Q: The target is riboflavin synthase from a Marinimicrobia bacterium.

Target sequence: MFTGIVQGIGKIDSVKKCDKSIKLAVTAGSFLDGTSVGDSISINGVCLTVTSVDNKIFNADVVLETINKTNLKYLSVGDNVNLEKAMSASSRFDGHIVQGHIEGTGLVVKIIKEEENFIVKIKISDDLLKYCIHKGSIAINGVSLTIARIEENIIDIWIIPHTLSHTTFGLISTNDIVNIETDIIAKYVEKMLIKQK

Starting nanobody, numbered sequentially along the chain: QVQLQESGGGLVQAGGSLRLSCAASGITISNYKMAWYRQTPGKQRERIAIIYEFDRTDYVDSVKGRFTISRDDAKNTMYLQMNSLIPEDTAVYYCNLRFYEGGEQLEFWGRGTQVTVSS

Predicted structure:
Amino acid sequence: MFTGIVQGIGKIDSVKKCDKSIKLAVTAGSFLDGTSVGDSISINGVCLTVTSVDNKIFNADVVLETINKTNLKYLSVGDNVNLEKAMSASSRFDGHIVQGHIEGTGLVVKIIKEEENFIVKIKISDDLLKYCIHKGSIAINGVSLTIARIEENIIDIWIIPHTLSHTTFGLISTNDIVNIETDIIAKYVEKMLIKQK
Amino acid sequence: QVQLQESGGGLVQAGGSLRLSCAASGITISNYKMAWYRQTPGKQRERIAIIYEFDRTDYVDSVKGRFTISRDDAKNTMYLQMNSLIPEDTAVYYCNLRFYEGGEQLEFWGRGTQVTVSS
């Protein structure tokens, strides 16, 4: 379980493609303090298991299903990624409930600079759009955000300066592919409505 | 067809300056993030500077404060101003452009330009 409150920005140290997986090495510095093999870390919103930790670098394996559903297949050495440690029993819910199970990707179609804020317009599929609501929560590259506007297949996300400086949203560009996880509450509501029919 | 062409490399004394240029054709660079990489003998290619939309930039620590990435949208050209050069800056420098199109991530490189810093 995660909150969508990013705790650090990692840098991809290596990407090794294997038969049905990708092995990632990520430089994360002091973010890794207290991290052990077997721990869960969110990388751009994707929950992965730590396979090794050495000096300020950790490794994780990405299986084929995750490769197919996420932007992790596009990672190259030197790329920046959002990092969050899995919640402990004493953790606070500062964002929303985030599983780290990416459902698909979105395309950044436009960025508008509004003083110190960005408005990021993201095109998403109909399958994801049905779980989106005005003022609802969404996780984008592992960042808990509020949907400011929905028009057709485009959602608008307002990004404040704190988020720009503490996440990879400070590096976001038009034509970027972003990982999407919709709010799990919407899926439970959908299941409940199907039962009433 | 997207093409990237570097220029401005050469031999320079320590403490000197160089300005690298990367001219782009087949694409309008103002809409894309672009980067400078360098490769020293025996090491992997390292991204040292990157420029995003709205002139946002980022640098590795080893060049921060000495190197400045910029671009001129009218000339469709990216630059790297390198000041206070040291022998450790000796490398082949590459410009890079990367973006998503049609279900694929596309990546383009220049041919590279040699920078040699003598003591």

A: All structures and binding effects here are computed predictions; none are measured.

Q: Label the binder's F54Y mutant as a predicted gain, loss or neutral for binding.

A: Neutral. Phe54, in CDR2, rests against the target's strand residues Ile111, Lys113 and Phe118. Tyrosine keeps Ile111 and Lys113 and hydrogen-bonds to the Ile111 backbone, but leaves Phe118. The trade appears even, and the starting design remains the current lead.

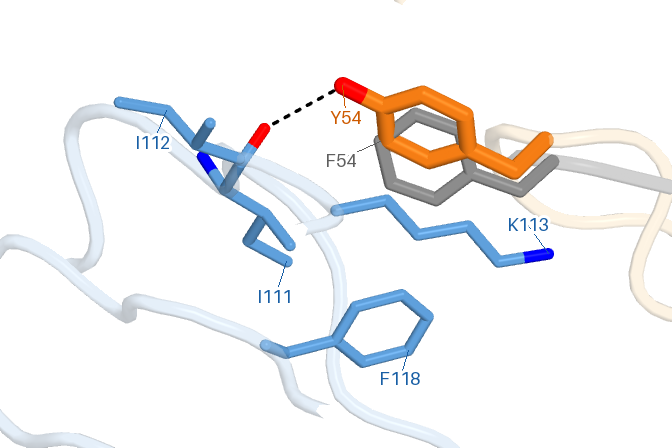
F54Y, with the old side chain gray, the new one orange and the target's Ile111, Ile112, Lys113 and Phe118 blue. In every panel, a dashed line is a polar contact in that particular model; the discussion ignores those that don't recur across predictions.

Q: Give a verdict on F54L: is modelled binding tighter, looser or the same?

A: Looser. Leucine retains the target's Phe118 but loses Ile111 and Lys113. It is still hydrophobic, so the likely problem is that it covers less of this patch than a ring does. Phe54 stays.

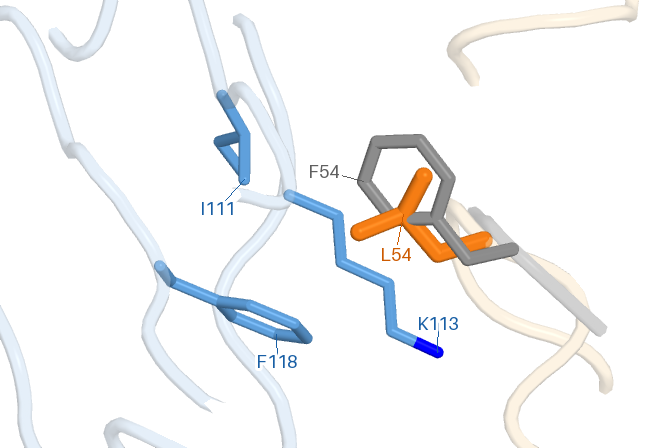
F54L beside the target's Ile111, Lys113 and Phe118.

Q: Briefly: N31D and predicted binding?

A: Essentially no effect. Asn31, in CDR1, only grazes the target's Thr174 and Asn175, and aspartate grazes just Thr174. A charge this peripheral seems to matter little, and it is not kept.

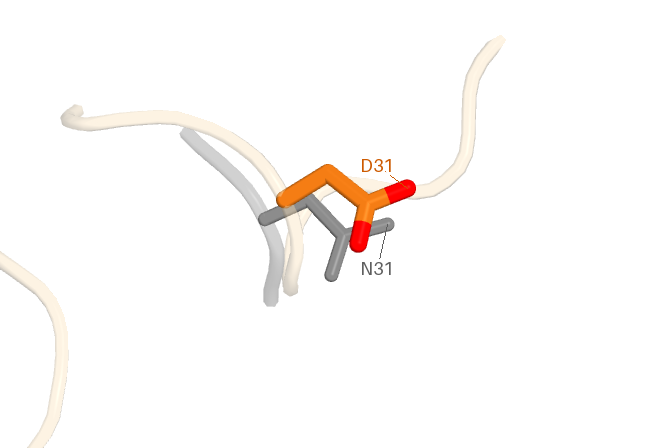
N31D, with no target residue close enough to be drawn.

Q: True or false: R56L with R98Y is expected to weaken binding.

A: True, by a large margin. Arg56, in CDR2, lies against the target's Phe118 and hydrogen-bonds to the backbone of Gly170 and Ile172. Arg98, in CDR3, bonds to the target's Ser76 and forms a salt bridge with Asp79. Neither replacement can reproduce arginine's charged interactions, but the mutant has no reliable modelled position and the blame cannot be divided. Both arginines stay.

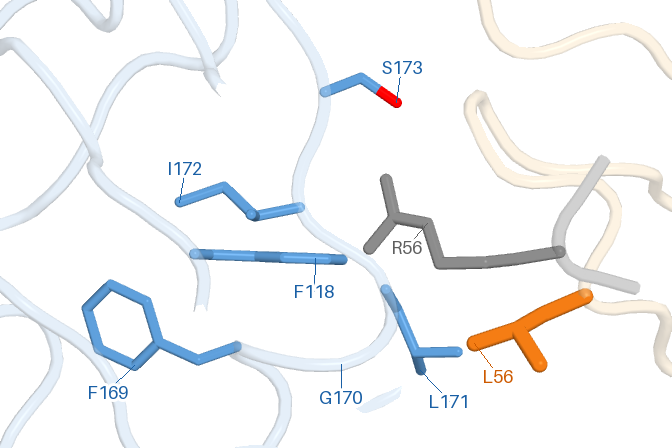
R56L beside the target's Phe118, Gly170 and Ile172.

Q: Should Y32L with F54K be considered a predicted gain in binding?

A: No, it loses binding and is dropped. Tyr32, in CDR1, only brushes the target's Asn175, while Phe54 covers the patch around Ile111. Lysine there would remove the ring and put a positive charge near the target's Lys113. That is a plausible cause, but the mutant's placement is uncertain and Y32L may contribute.

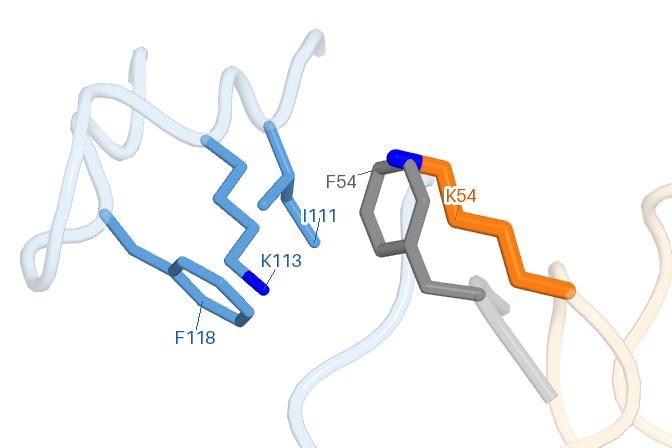
F54K beside the target's Ile111, Lys113 and Phe118.

Q: Label N31G with Y100F as a predicted gain, loss or neutral.

A: Neutral. Gly31 stays at the fringe. Tyr100, in CDR3, nestles against the target's Tyr74, Leu107 and Ile177, and phenylalanine keeps all but Leu107. The hydroxyl looks dispensable on this largely hydrophobic surface. The current lead is unchanged.

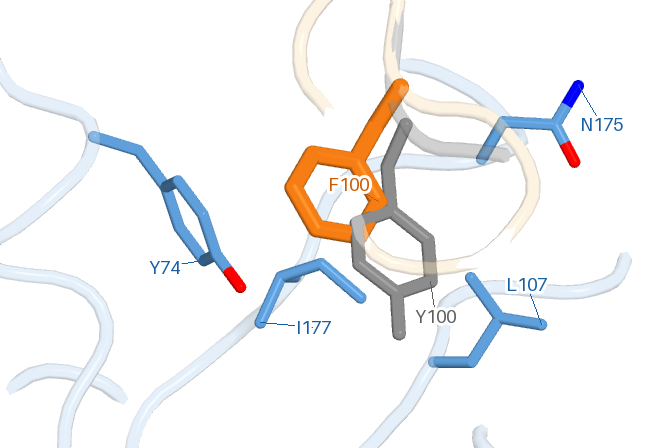
Y100F among the target's Tyr74, Leu107, Asn175 and Ile177.

Q: What is the verdict on F99V: tighter, looser or the same in the prediction?

A: Much tighter. Phe99, in CDR3, has no lasting contact with the target, and valine only skims its Asn175. Elsewhere, the binder's Tyr32 settles against Asn175, while its Glu53 trades packing on the target's Thr174 for packing and a backbone hydrogen bond with Ser173. The smaller side chain may let the neighboring loops seat better. This mutant becomes the current lead.

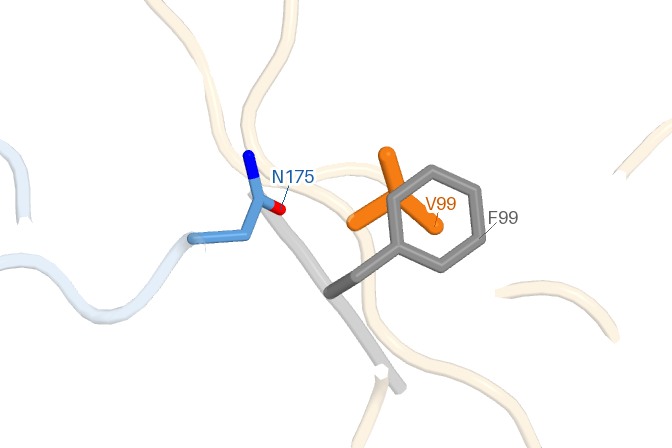
F99V near the target's Asn175.

Q: Briefly: K33E with R98I, and expected binding?

A: The pair impairs it severely. Lys33, in CDR1, forms a salt bridge with the target's Asp176. Arg98 forms another with Asp79 and bonds to Ser76 and the Tyr74 backbone. Glutamate would probably repel Asp176, and isoleucine cannot pair with Asp79. No dependable binding arrangement emerges, neither replacement is isolated, and both are discarded.

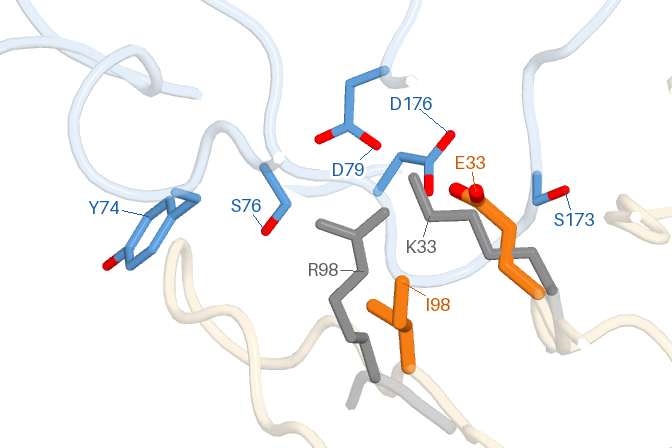
R98I and K33E laid onto the earlier design's pose, near the target's Tyr74, Ser76, Asp79 and Asp176.

Q: True or false: Y59I with E104N makes a weaker binder in the model.

A: True, it becomes weaker. Position 59, in CDR2, makes no steady target contact either way, and position 104, in CDR3, just brushes the target's Tyr74 before and after. The binder's Glu53 loses its backbone bond to the target's Ser173 and regains packing on Thr174, but these contacts do not clearly explain the loss. The pair is dropped.

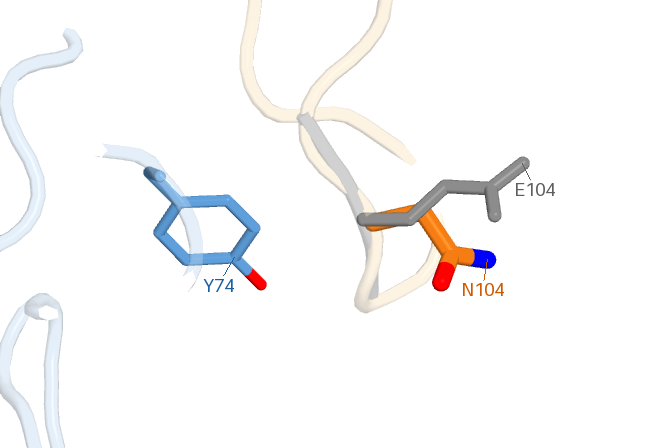
E104N near the target's Tyr74.

Q: Should Y52R count as a predicted gain in binding?

A: No, it is neutral. Tyr52, in CDR2, leans on Leu171 in a target helix. Arginine preserves that contact and adds a hydrogen bond to the Leu171 backbone, but the binder's Arg56 stops packing on Leu171 and its framework Arg47 stops packing on the target's Gly78. These shifts may cancel, and Tyr52 stays.

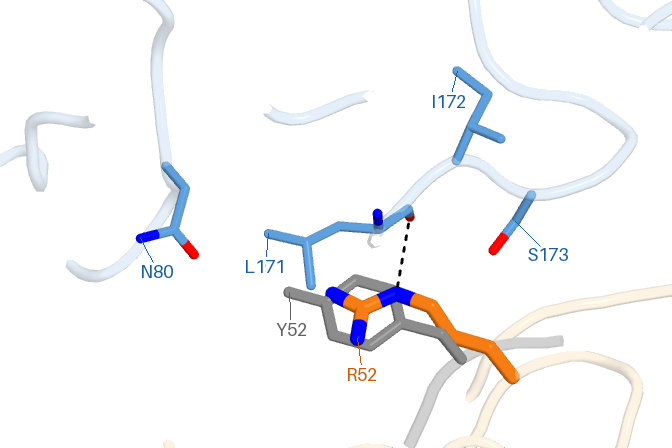
Y52R beside the target's Asn80, Leu171, Ile172 and Ser173.

Q: Label K33T with R56W as a gain, loss or neutral for modelled binding.

A: A large loss. Threonine cannot form Lys33's salt bridge with the target's Asp176. Tryptophan offers bulk, but is unlikely to match Arg56's bonds to the backbone of the target's Gly170 and Ile172. The mutant cannot be placed with confidence, and either replacement could be responsible. Neither is kept.

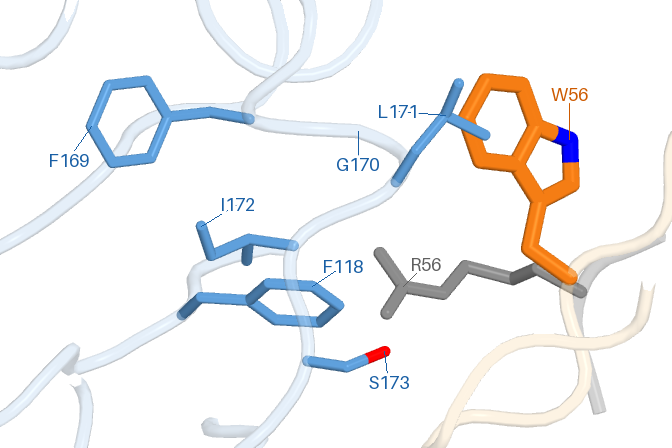
R56W laid onto the earlier design's pose, beside the target's Phe118, Gly170, Leu171 and Ile172.

Q: Give a verdict on Y52M: tighter, looser or the same predicted binding?

A: About the same. Methionine lies against the target's Leu171 as tyrosine does, suggesting that no ring is needed. The binder's Lys33 gains a bond to the Leu171 backbone, while its Tyr100 loses contact with the target's Tyr74. The current lead stands.

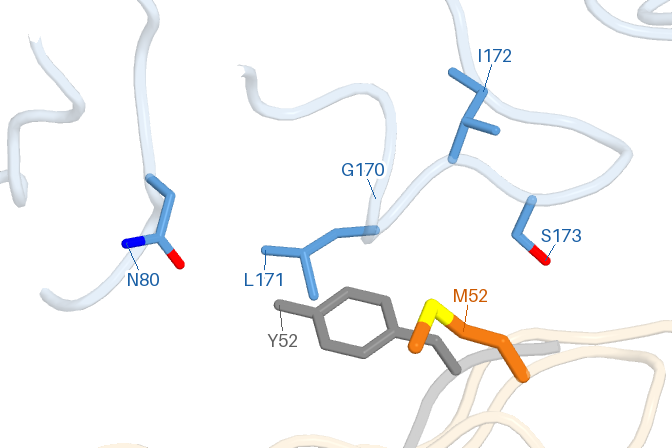
Y52M beside the target's Asn80, Gly170, Leu171 and Ser173.

Q: Briefly: R56E and computed binding?

A: It impairs it greatly. Arg56 packs against the target's Phe118, Gly170 and Leu171 and bonds to the Gly170 and Ile172 backbone, whereas glutamate hardly reaches Gly170. Backbone carbonyls at the end of a helix suit a positive hydrogen-bond donor, which probably explains why an acid fares so poorly. The binder's Tyr100 also loses its hold on the target's Tyr74 and Asn175. This single replacement shows that position 56 matters in itself, and arginine stays.

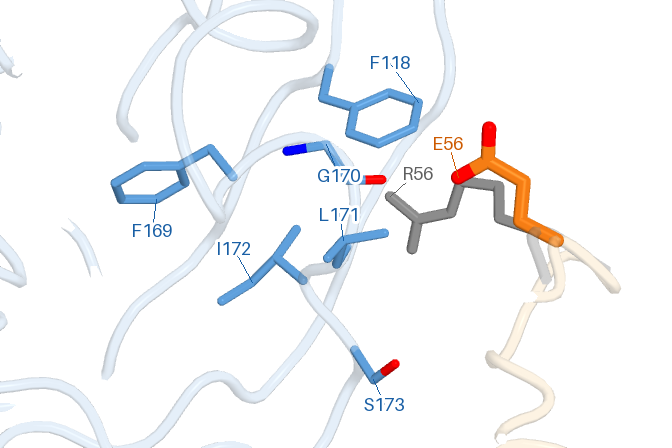
R56E beside the target's Phe118, Gly170, Leu171 and Ile172.

Q: True or false: Y52I is predicted to weaken binding.

A: False; binding barely shifts. Isoleucine also keeps contact with the target's Leu171. The binder's Glu104 gains a hydrogen bond to the target's Tyr74, while its Tyr32 loses packing on Asn175. Position 52 seems to need only enough nonpolar surface to meet Leu171, which tyrosine, methionine, isoleucine and arginine's stem all supply. The current lead is retained.

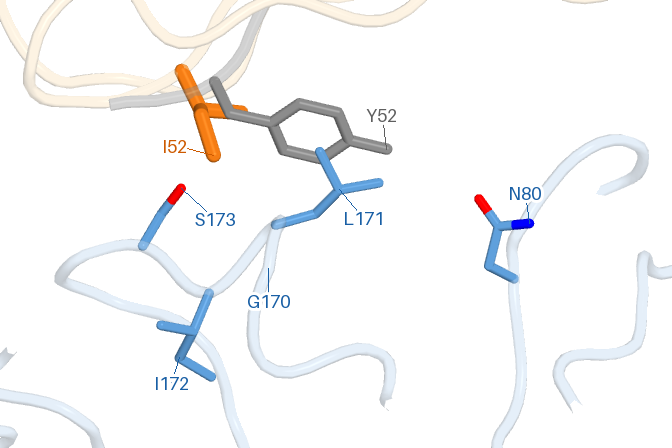
Y52I beside the target's Asn80, Gly170, Leu171 and Ser173.

Q: Should Y100F with E107H be considered a gain in expected binding?

A: Yes, it gains binding. Phe100 keeps tyrosine's packing on the target's Tyr74 and Ile177 and its backbone bond to Asn175. Glu107, in CDR3, has no steady contact, while histidine lightly touches the target's Ser76, to which the binder's Arg98 no longer bonds. Removing an acid near the target's Asp79 might help, but the contacts offer no clear explanation, and neither replacement is tested alone. Both join the current lead.

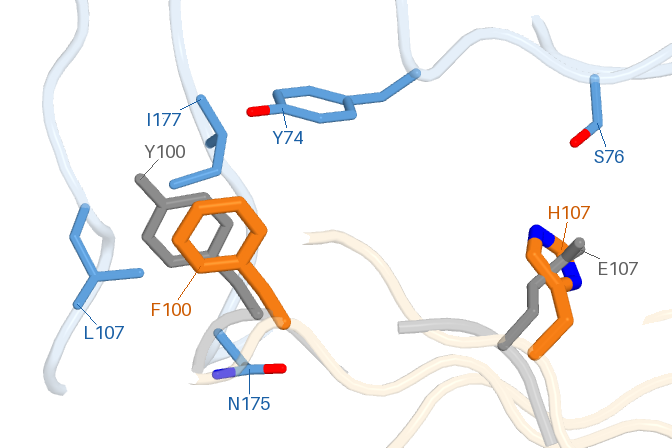
Y100F and E107H near the target's Tyr74, Ser76, Asn175 and Ile177.

Q: Label F54Y with F100M as a predicted gain, loss or neutral.

A: A large loss. Tyr54 again trades the target's Phe118 for a bond to the Ile111 backbone. Met100 still meets the target's Tyr74 and Ile177 but loses the backbone bond to Asn175, and the binder's Tyr32 and Glu53 lose their hold on Asn175 and Ser173 respectively. Because F54Y alone is neutral in the starting design, suspicion falls on losing the ring at 100, though the combination could matter. Both phenylalanines stay.

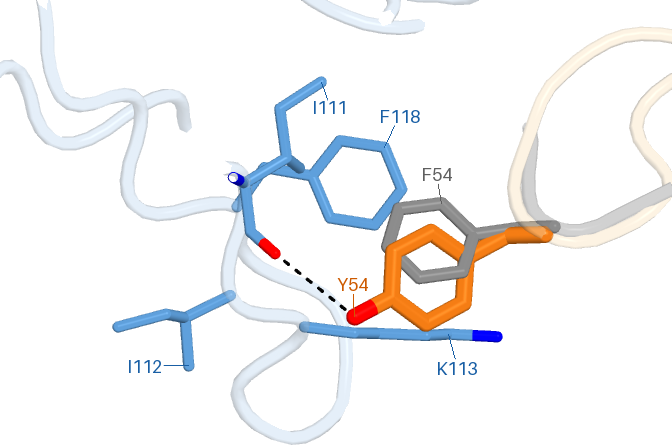
F54Y beside the target's Ile111, Ile112, Lys113 and Phe118.

Q: Give a verdict on D58E: is modelled binding tighter, looser or the same?

A: Tighter. Asp58, in CDR2, forms a salt bridge with the target's Lys11 and a hydrogen bond with Asn80. Glutamate preserves both and also packs against Leu171. Its extra methylene apparently adds reach without sacrificing the charge pairing. This mutant becomes the current lead.

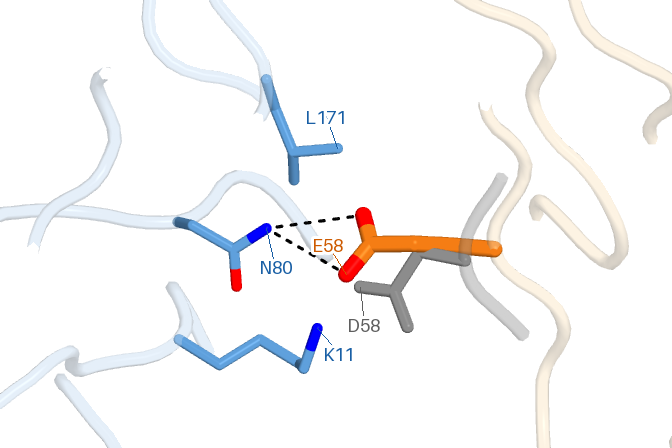
D58E beside the target's Lys11, Asn80 and Leu171.

Q: Which design is best overall?

A: The one carrying D58E, F99V, Y100F and E107H. It is predicted to bind far better than the starting nanobody, with a confidently modelled interface.

Final sequence: QVQLQESGGGLVQAGGSLRLSCAASGITISNYKMAWYRQTPGKQRERIAIIYEFDRTEYVDSVKGRFTISRDDAKNTMYLQMNSLIPEDTAVYYCNLRVFEGGEQLHFWGRGTQVTVSS

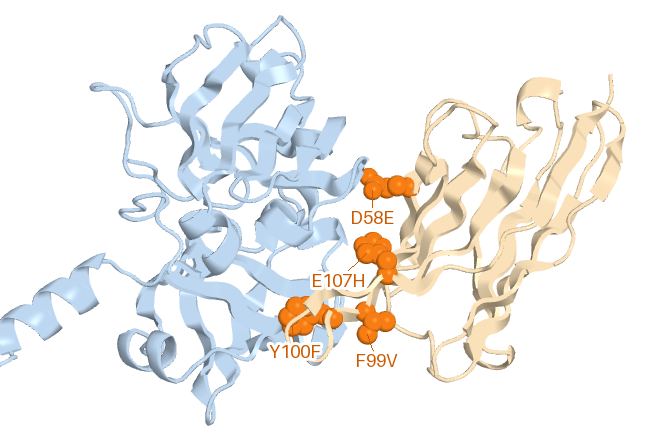
The final complex, with the target pale blue, the binder pale orange and side chains that differ from the start as orange spheres.

Q: What does this target want from a binder?

A: The predictions favor complementary charges: the binder's Lys33 opposite the target's Asp176, Arg47 and Arg98 opposite Asp79, and glutamate at 58 reaching Lys11, Asn80 and Leu171. Arginine at 56 suits the target's backbone at Gly170 and Ile172, while the binder's Glu53, never varied, holds Ser173 and Thr174.

They also favor aromatic rings at binder position 54, against the target's Ile111, Lys113 and Phe118, and at 100, against Tyr74 and Ile177. Valine is preferred to phenylalanine at 99, and histidine at 107 is supported only together with Phe100. Positions 31 and 52 tolerate variety, provided 52 still meets the target's Leu171.

The clearest things to avoid are an acid at 56 and leucine at 54. Replacing Lys33 or Arg98, or losing the ring at 100, also looks costly to predicted binding, although that evidence comes only from paired replacements.